Exploring a nanobody interface on a Bacteroidota response regulator

An arginine stands among leucines on one helix of the target, a response regulator transcription factor from Bacteroidota, placing a positive charge beside a greasy surface. The binder is a nanobody (VHH), numbered sequentially rather than by an antibody scheme. Nothing here is measured at the bench: the structures are computed, and each effect is judged from how a prediction model rates the interface.

Target sequence: MAELQFSLTERERDILLLIRLGKSNKEIAADLDVSVNTVKTHMRNLFTKLKVNNRTQASHMAEYLVEK

Starting nanobody: QVQLVETGGGLVQAGGSLRLSCAASGRSISDYTMAWFRQAPGTEREFVALIFISGRTVYADSVKGRFVISRDNDKNMAYLQMNSLKSEDTAIYYCGALQVFPNPEIGKPVIETYWGQGTQVTVSS

The predicted pose of the binder on its target:
Amino acid sequence: MAELQFSLTERERDILLLIRLGKSNKEIAADLDVSVNTVKTHMRNLFTKLKVNNRTQASHMAEYLVEK
Amino acid sequence: QVQLVETGGGLVQAGGSLRLSCAASGRSISDYTMAWFRQAPGTEREFVALIFISGRTVYADSVKGRFVISRDNDKNMAYLQMNSLKSEDTAIYYCGALQVFPNPEIGKPVIETYWGQGTQVTVSS
């Protein structure tokens, strides 16, 4: 069994979900009640962990696995 | 393995209120972000509201101040209180349970989503 290659924090998971919903950085900042700069810092860490360069690549890594 | 069933839809006059319920079974919702989406005929499914595991809520701009999402982990329920309803709120409303977890085959995260069958809300003028 493959080991998990990374561990996302709760905030990083929340941001990935909001990115998948099409939210802008400004909208994410408002939704999470943090500054836009704080969002950018979380996104940089998220992108590093996901080994992607931008939000479009990050969004593509998030998929719906199950529709039941 | 989460099964979701929405109830509480119906016909309501503009300006009125409805409360939608989402009953979950199979697993506890305590590990899921719960969400409501809606779909009107001829349109794509649209985000309405979500409530994170932490309890923090997020709303689409079109419903802010009118709708309130909540959860009751002990009863395995999520709710959507809809106030000041407008004709443009007419849609089938779907409850979703969302979780980010790694995909063991490729070692990448995925957003796992379970959906209910939907409940119709019709707002008459």
């Amino acid at each position: 069994m493959a080991e998990l290659q990374f561990s996302l924090t709760e905030r990083e998971r929340d941001i990935l979900l909001l990115i998948r919903l099409g939210k802008s950085n400004k909208e994410i900042a408002a939704d999470l009640d943090v500054s836009v700069n704080t969002v950018k810092t979380h996104m940089r860490n998220l992108f590093t962990k996901l080994k992607v360069n931008n939000r479009t690549q990050a969004s593509h890594m998030a998929e719906y696995l199950v529709e039941k | 393995q989460v099964q979701l069933v929405e109830t509480g839809g119906g016909l309501v006059q503009a300006g009125g209120s409805l409360r939608l319920s989402c009953a979950a079974s199979g697993r506890s919702i305590s590990d899921y972000t719960m969400a409501w989406f809606r779909q009107a005929p001829g349109t794509e499914r649209e985000f309405v509201a979500l409530i994170f595991i932490s309890g923090r809520t997020v709303y689409a701009d079109s419903v802010k101040g009118r709708f309130v999402i909540s959860r009751d982990n002990d009863k395995n329920m999520a709710y959507l209180q809809m106030n000041s309803l407008k004709s443009e709120d007419t849609a089938i409303y779907y409850c979703g349970a969302l979780q980010v977890f790694p995909n063991p085959e490729i070692g990448k995260p995925v957003i796992e989503t379970y959906w209910g069958q939907g409940t119709q809300v019709t707002v008459s003028s």

At the start, the binder's framework residues Phe37 and Phe47 rest on the target's Leu21, while Thr33 in CDR1 and Leu98 in CDR3 meet the target's Leu17. CDR2 covers the target's Asp14, Leu18, Asp31 and Leu32, and Ile111 in CDR3 lies against the arginine, the target's Arg20. All mutations are in the binder. Each candidate is built on and compared with the working design, the best so far.

The first candidate combines Thr57Arg in CDR2 with Gln99Arg, Asn103Asp and Ile106Leu in CDR3, and predicted affinity is essentially unchanged. Thr57 only grazes the target's Asp31, the others make no lasting contact, and none of the replacements finds a partner. The new charges probably face solvent. The starting sequence remains the working design.

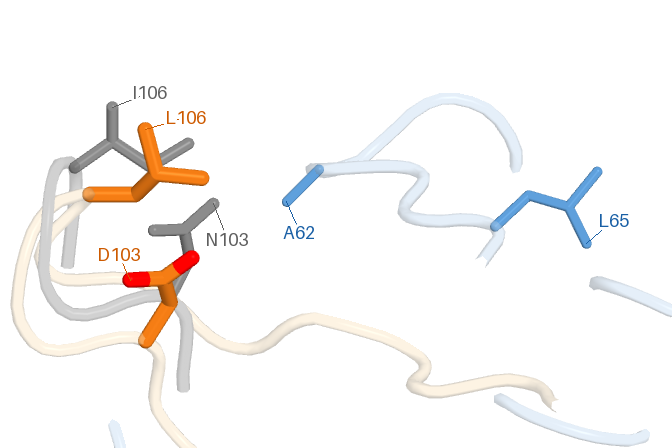
Ile106Leu and Asn103Asp are shown with the target's Ala62 and Leu65, with old side chains in gray, new ones in orange and target residues in blue. These views use one predicted model apiece and draw its polar contacts as dashes; some don't hold up in repeat predictions, and the text doesn't count them.

With Lys108Thr and Tyr114Phe in CDR3, predicted affinity increases. Position 108 gives up its packing on the target's Met61, and Phe114 just brushes the target's Val66. The pose shifts: Pro109 leaves its hydrophobic contacts, while Pro102 and Asn103 hydrogen-bond to the target's backbone at Leu8 and Phe6, respectively. The gain may come from this reseating of the loop. Both mutations are carried forward.

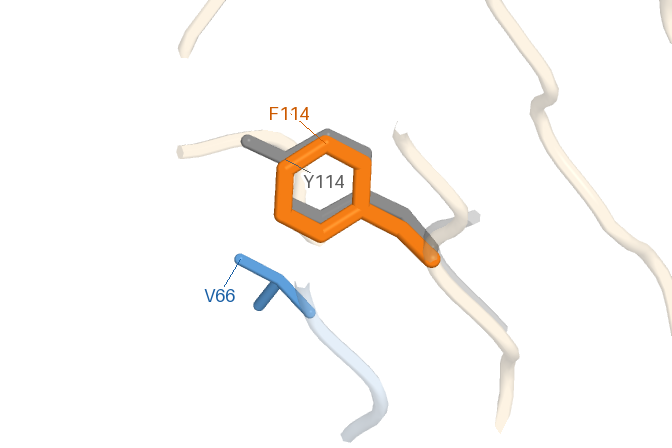
Tyr114Phe is shown with the target's Val66.

Leu98Tyr and Glu112Gly, both in CDR3, bring a large decrease in predicted affinity. Leu98 had packed on the target's Leu17 and Glu112 had skimmed its Leu65, but the candidate has no reliable pose. A bulky ring may not fit against the helix, or glycine may loosen the loop. Neither is kept.

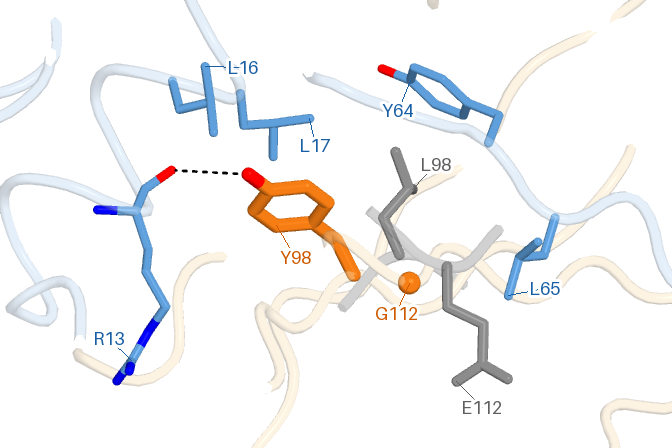
Leu98Tyr and Glu112Gly are shown with the target's Arg13, Leu17 and Leu65.

The next candidate carries Val58Lys in CDR2 and Ile111Trp in CDR3, and predicted affinity decreases sharply. Val58 had rested on the target's Asp31, and Ile111 on its Arg20 and Ala62. Lysine might seem a natural partner for aspartate, yet no convincing complex emerges. Tryptophan may be too large for the isoleucine's place, though either mutation could be responsible.

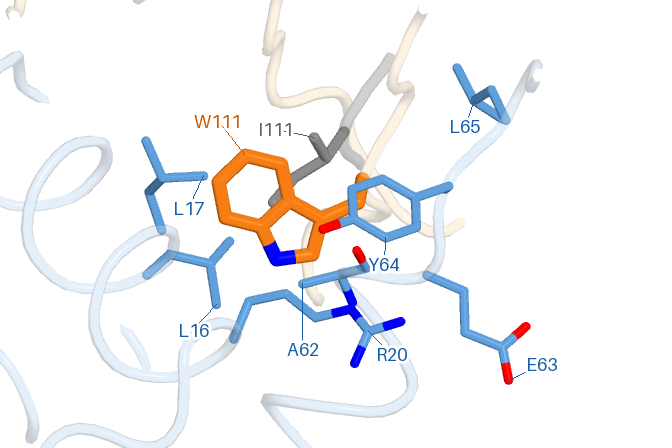
Ile111Trp is shown on the earlier design's pose, with the target's Leu17, Arg20 and Ala62.

Pro109Tyr and Phe114Met leave predicted affinity about where it was. In a shifted pose, the tyrosine packs on the target's Leu4, Leu8 and Leu50 and hydrogen-bonds to its backbone, far more than the proline did, while Met114 makes no steady contact. However, the hydrogen bonds from Pro102 and Asn103 disappear. The exchange appears to cancel out, and the working design stands.

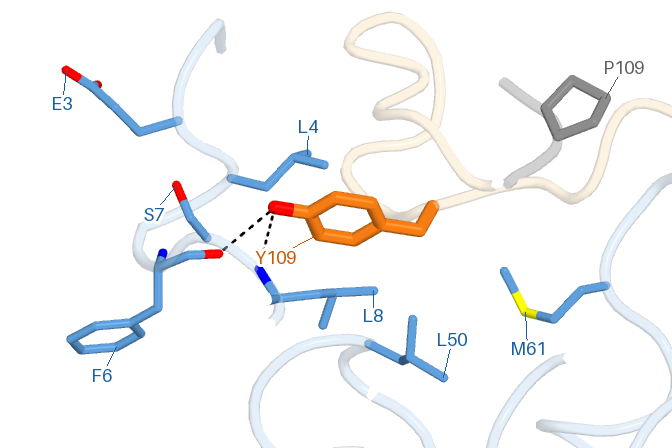
Pro109Tyr is shown with the target's Leu4, Phe6, Leu8 and Leu50, the old binder laid onto the new pose.

When Asn103Asp, Ile111Ser, Glu112Asp and Thr113Trp enter CDR3 together, predicted affinity decreases greatly. Asn103 had bonded to the backbone of the target's Phe6, Ile111 had packed on its Arg20 and Ala62, and the other two had touched only lightly. Shrinking isoleucine to a polar serine is a plausible cause, but without a dependable pose this is conjecture.

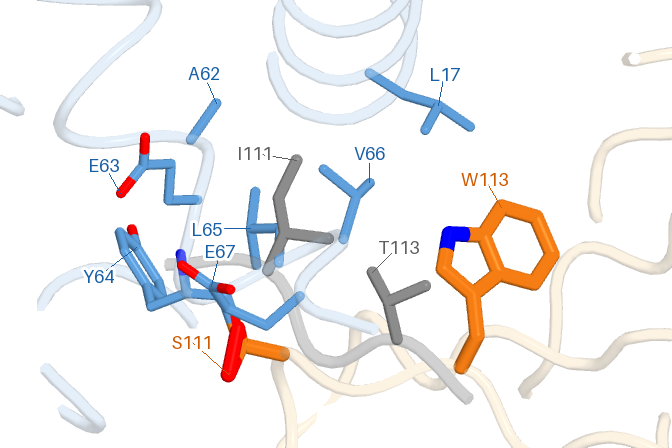
Ile111Ser and Thr113Trp are shown with the target's Ala62, Tyr64 and Val66.

Arg56Asp and Val58Lys in CDR2, joined by Asn103Leu and Pro104Met in CDR3, produce a steep decrease in predicted affinity. The model cannot place this candidate with confidence. The original CDR2 residues lay on the target's Leu32 and Asp31, and the CDR3 pair along its Phe6 to Leu8. Aspartate may be unwelcome near the acidic Asp31, and leucine has no side-chain hydrogen bond to offer.

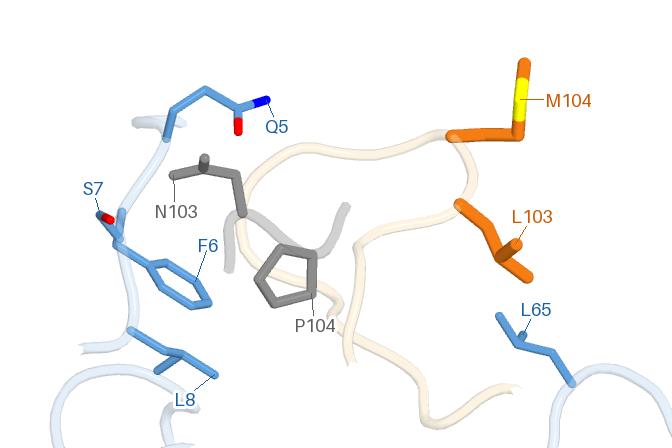
Asn103Leu and Pro104Met are shown on the earlier design's pose, with the target's Phe6, Ser7 and Leu8.

Phe52Ile is made alone in CDR2, and predicted affinity decreases markedly. The phenylalanine had spanned the target's Asp14, Leu18 and Leu32, and with isoleucine there is no trustworthy pose. Both side chains are hydrophobic, so the ring's reach and flat shape are probably what matter. Phe52 stays.

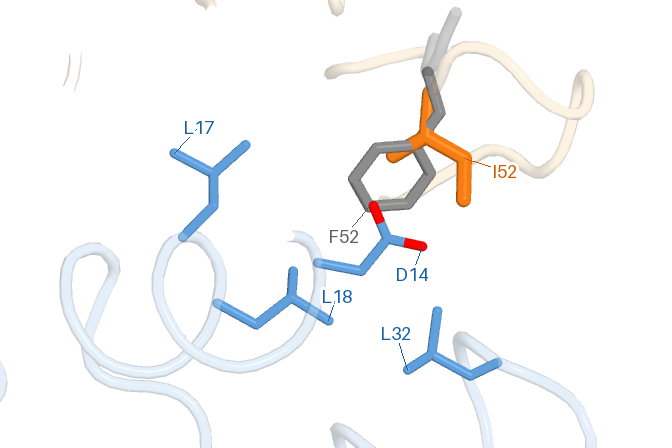
Phe52Ile is shown with the target's Asp14, Leu17, Leu18 and Leu32.

For Pro109Ile with Ile111Thr, the result is a large decrease in predicted affinity. Ile109 reaches the target's Leu8 and Leu50, but Thr111 only grazes its surroundings, losing the firm packing on the target's Arg20 and Ala62. The shifted pose also breaks the Pro102 and Asn103 hydrogen bonds and brings the binder's Arg56 near the target's like-charged Arg11. These losses seem to outweigh the new packing.

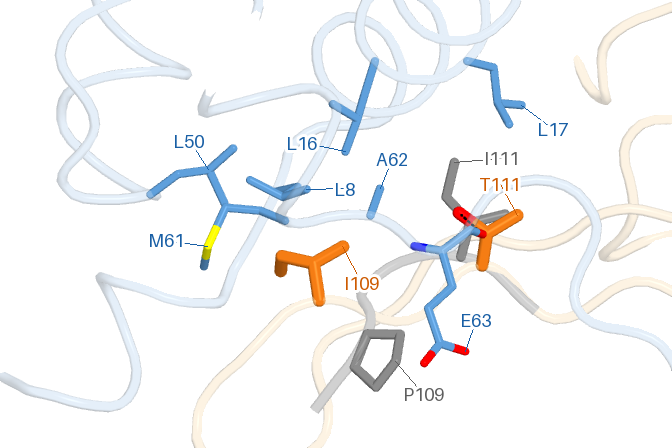
Ile111Thr and Pro109Ile are shown with the target's Leu8, Leu17, Leu50 and Ala62.

Pro102Asp and Thr113Asp add negative charge to CDR3, and predicted affinity decreases. Asp102 forms a salt bridge with the target's Arg13, and Asp113, replacing a threonine that scarcely touched, forms one with its Arg20. Yet the pose moves, the proline's backbone bond to the target's Leu8 goes, and Asn103 and Pro104 leave the target's Phe6. Losing the rigid proline may cost more than the charges return.

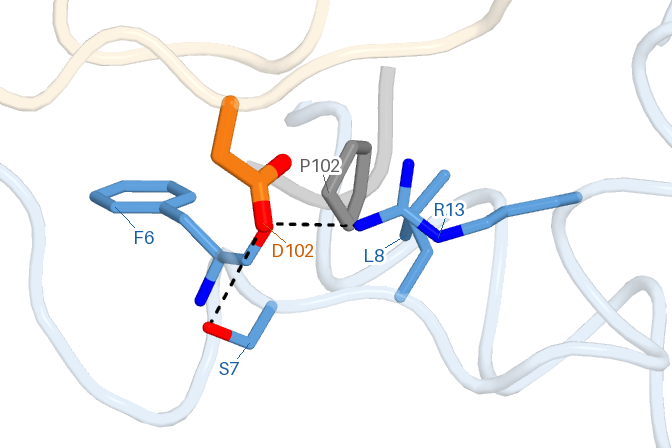
Pro102Asp is shown with the target's Ser7, Leu8 and Arg13, the old binder laid onto the new pose.

After Leu50Arg in CDR2 and Val100Ser in CDR3, predicted affinity decreases drastically. The binder's Leu50 had sat at the edge of the target's Leu17, Leu18 and Leu21, and Val100 had packed on its Arg13 and Leu17. No credible pose remains. Forcing a charge against the leucines is a likely penalty, though serine also removes hydrophobic surface.

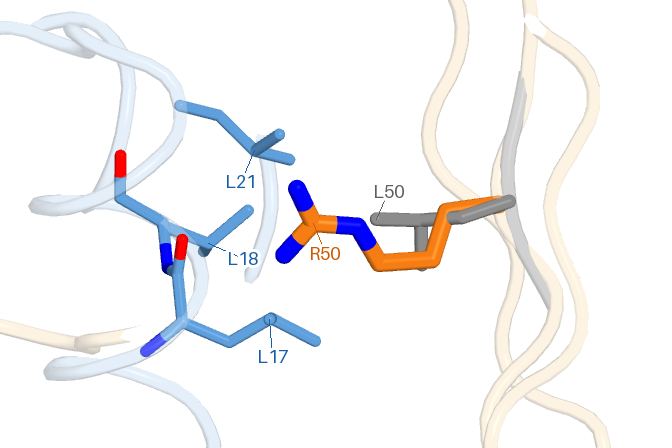
Leu50Arg is shown on the earlier design's pose, with the target's Leu17, Leu18 and Leu21.

Leu98Met and Glu112Gln are tried together in CDR3, and predicted affinity increases. Methionine keeps the packing on the target's Leu17, glutamine makes no steady contact, and the binder's Val110 moves from the target's Met61 to its Leu65. These contacts explain little, although a flexible side chain or the removal of a negative charge could help. Both mutations join the working design.

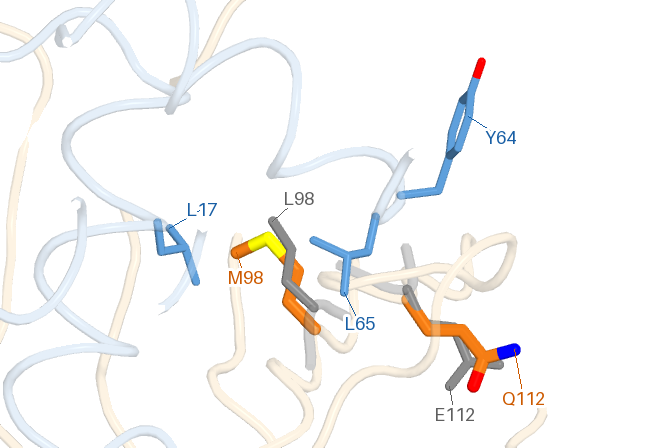
Leu98Met and Glu112Gln are shown with the target's Leu17, Tyr64 and Leu65.

Thr113Asp returns on its own, and predicted affinity increases. Where threonine had no steady partner, aspartate forms a salt bridge with the target's Arg20. The pose adjusts, with Met98 leaving the target's Leu17 and Pro109 settling on its Leu8 and Leu50. This mutation earns the credit and is kept. It also points to Pro102Asp as the earlier liability, although the background sequence differs.

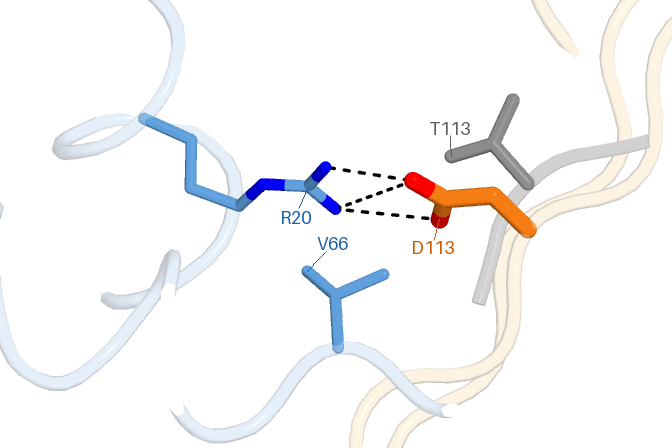
Thr113Asp is shown with the target's Arg20 and Val66.

Tyr32Phe in CDR1 and Thr108Arg in CDR3 make no clear difference to predicted affinity. Position 32 stays clear of the target. Arg108 packs on the target's Leu65, which threonine only brushed, but this peripheral contact apparently adds little. Neither mutation is adopted.

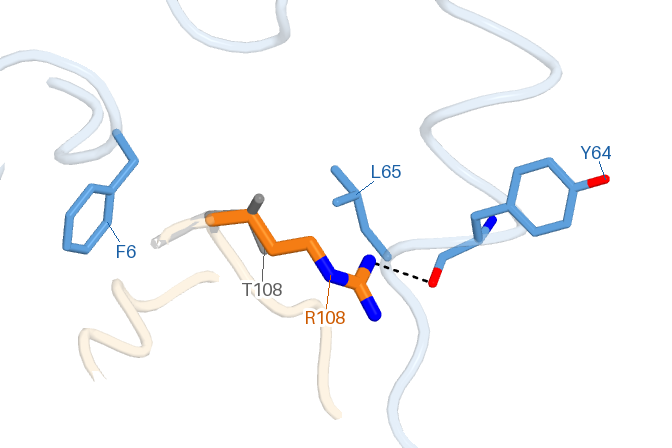
Thr108Arg is shown with the target's Phe6, Tyr64 and Leu65.

Another candidate joins Thr57Arg, Val100His, Thr108Arg and Phe114Tyr, and predicted affinity increases. Arg108 packs on the target's Tyr64, Arg57 and Tyr114 make no steady contact, and His100 gives up the valine's hold on the target's Arg13 and Leu17. In the new pose, Met98 and Gln99 cover the target's Leu17, and Gln99 bonds to the backbone of its Arg13. The benefit probably lies in this rearrangement, with no single mutation isolated, and all four are carried forward.

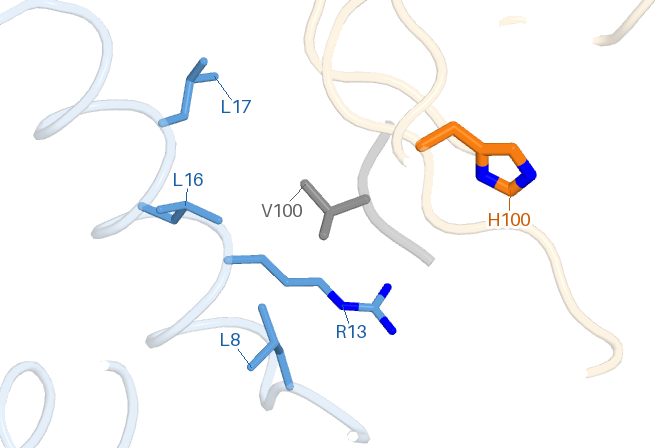
Val100His is shown with the target's Leu8, Arg13, Leu16 and Leu17.

With Arg108Thr and Ile111Thr, predicted affinity decreases. Position 108 loses its packing on the target's Tyr64. Thr111 retains the backbone hydrogen bonds to the target's Leu65 and Glu67 but no longer packs on its Ala62, and the binder's Phe101 leaves the target's Phe6. Backbone pairing probably cannot make up for the thinner packing, and the candidate is set aside.

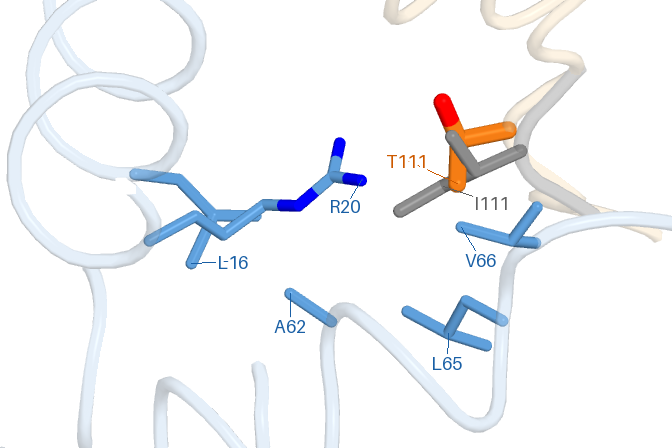
Ile111Thr is shown with the target's Ala62, Leu65 and Val66.

Gly107Val and Pro109Tyr in CDR3 lead to a large decrease in predicted affinity. Gly107 had skimmed the target's Glu3 and Leu4, Pro109 had packed on its Leu4 and Phe6, and the candidate finds no reliable pose. Since Tyr109 was tolerated earlier, either the loop needs glycine's flexibility or its present arrangement has no room for the ring.

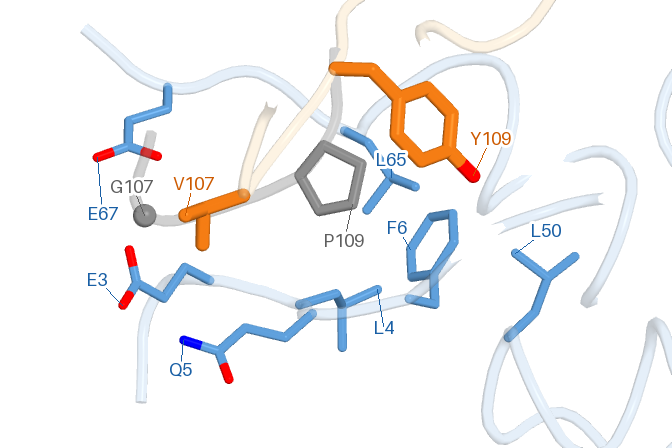
Pro109Tyr and Gly107Val are shown with the target's Glu3, Leu4 and Phe6.

The best design overall therefore differs from the start by Thr57Arg, Leu98Met, Val100His, Lys108Arg, Glu112Gln and Thr113Asp. It has a confidently modelled interface and a large increase in predicted affinity.

Final nanobody: QVQLVETGGGLVQAGGSLRLSCAASGRSISDYTMAWFRQAPGTEREFVALIFISGRRVYADSVKGRFVISRDNDKNMAYLQMNSLKSEDTAIYYCGAMQHFPNPEIGRPVIQDYWGQGTQVTVSS

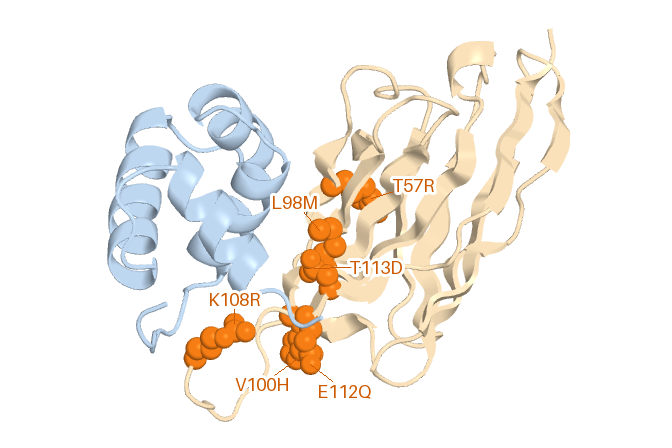
The final complex is shown with the target in pale blue, the binder in pale orange and the side chains that differ from the start as orange spheres.

The predictions favor a binder that covers this target's leucines and answers its Arg20 with a negative charge. The clearest evidence supports an aromatic ring at binder position 52, over the target's Leu18 and Leu32, and aspartate at 113, paired with Arg20. Phe37 and Phe47 cover the target's Leu21, and a flexible nonpolar side chain at 98 suits its Leu17. In the final model, Gln99 and Gln112 hydrogen-bond to the target's Arg20 and Glu67, respectively, while Phe101 and Pro109 pack on its Phe6. Isoleucine is favored at 111, where it packs on the target's Ala62, Leu65 and Val66 and pairs with the backbone.

The predictions discourage a smaller, polar or much bulkier residue at binder position 111, a charge at 50, lysine at 58, tyrosine at 98, and replacing Pro102 or Gly107, though all of these were tested only alongside other mutations. They also favor judging CDR3 as a whole, since a new contact in one place often comes with a loss elsewhere in the loop.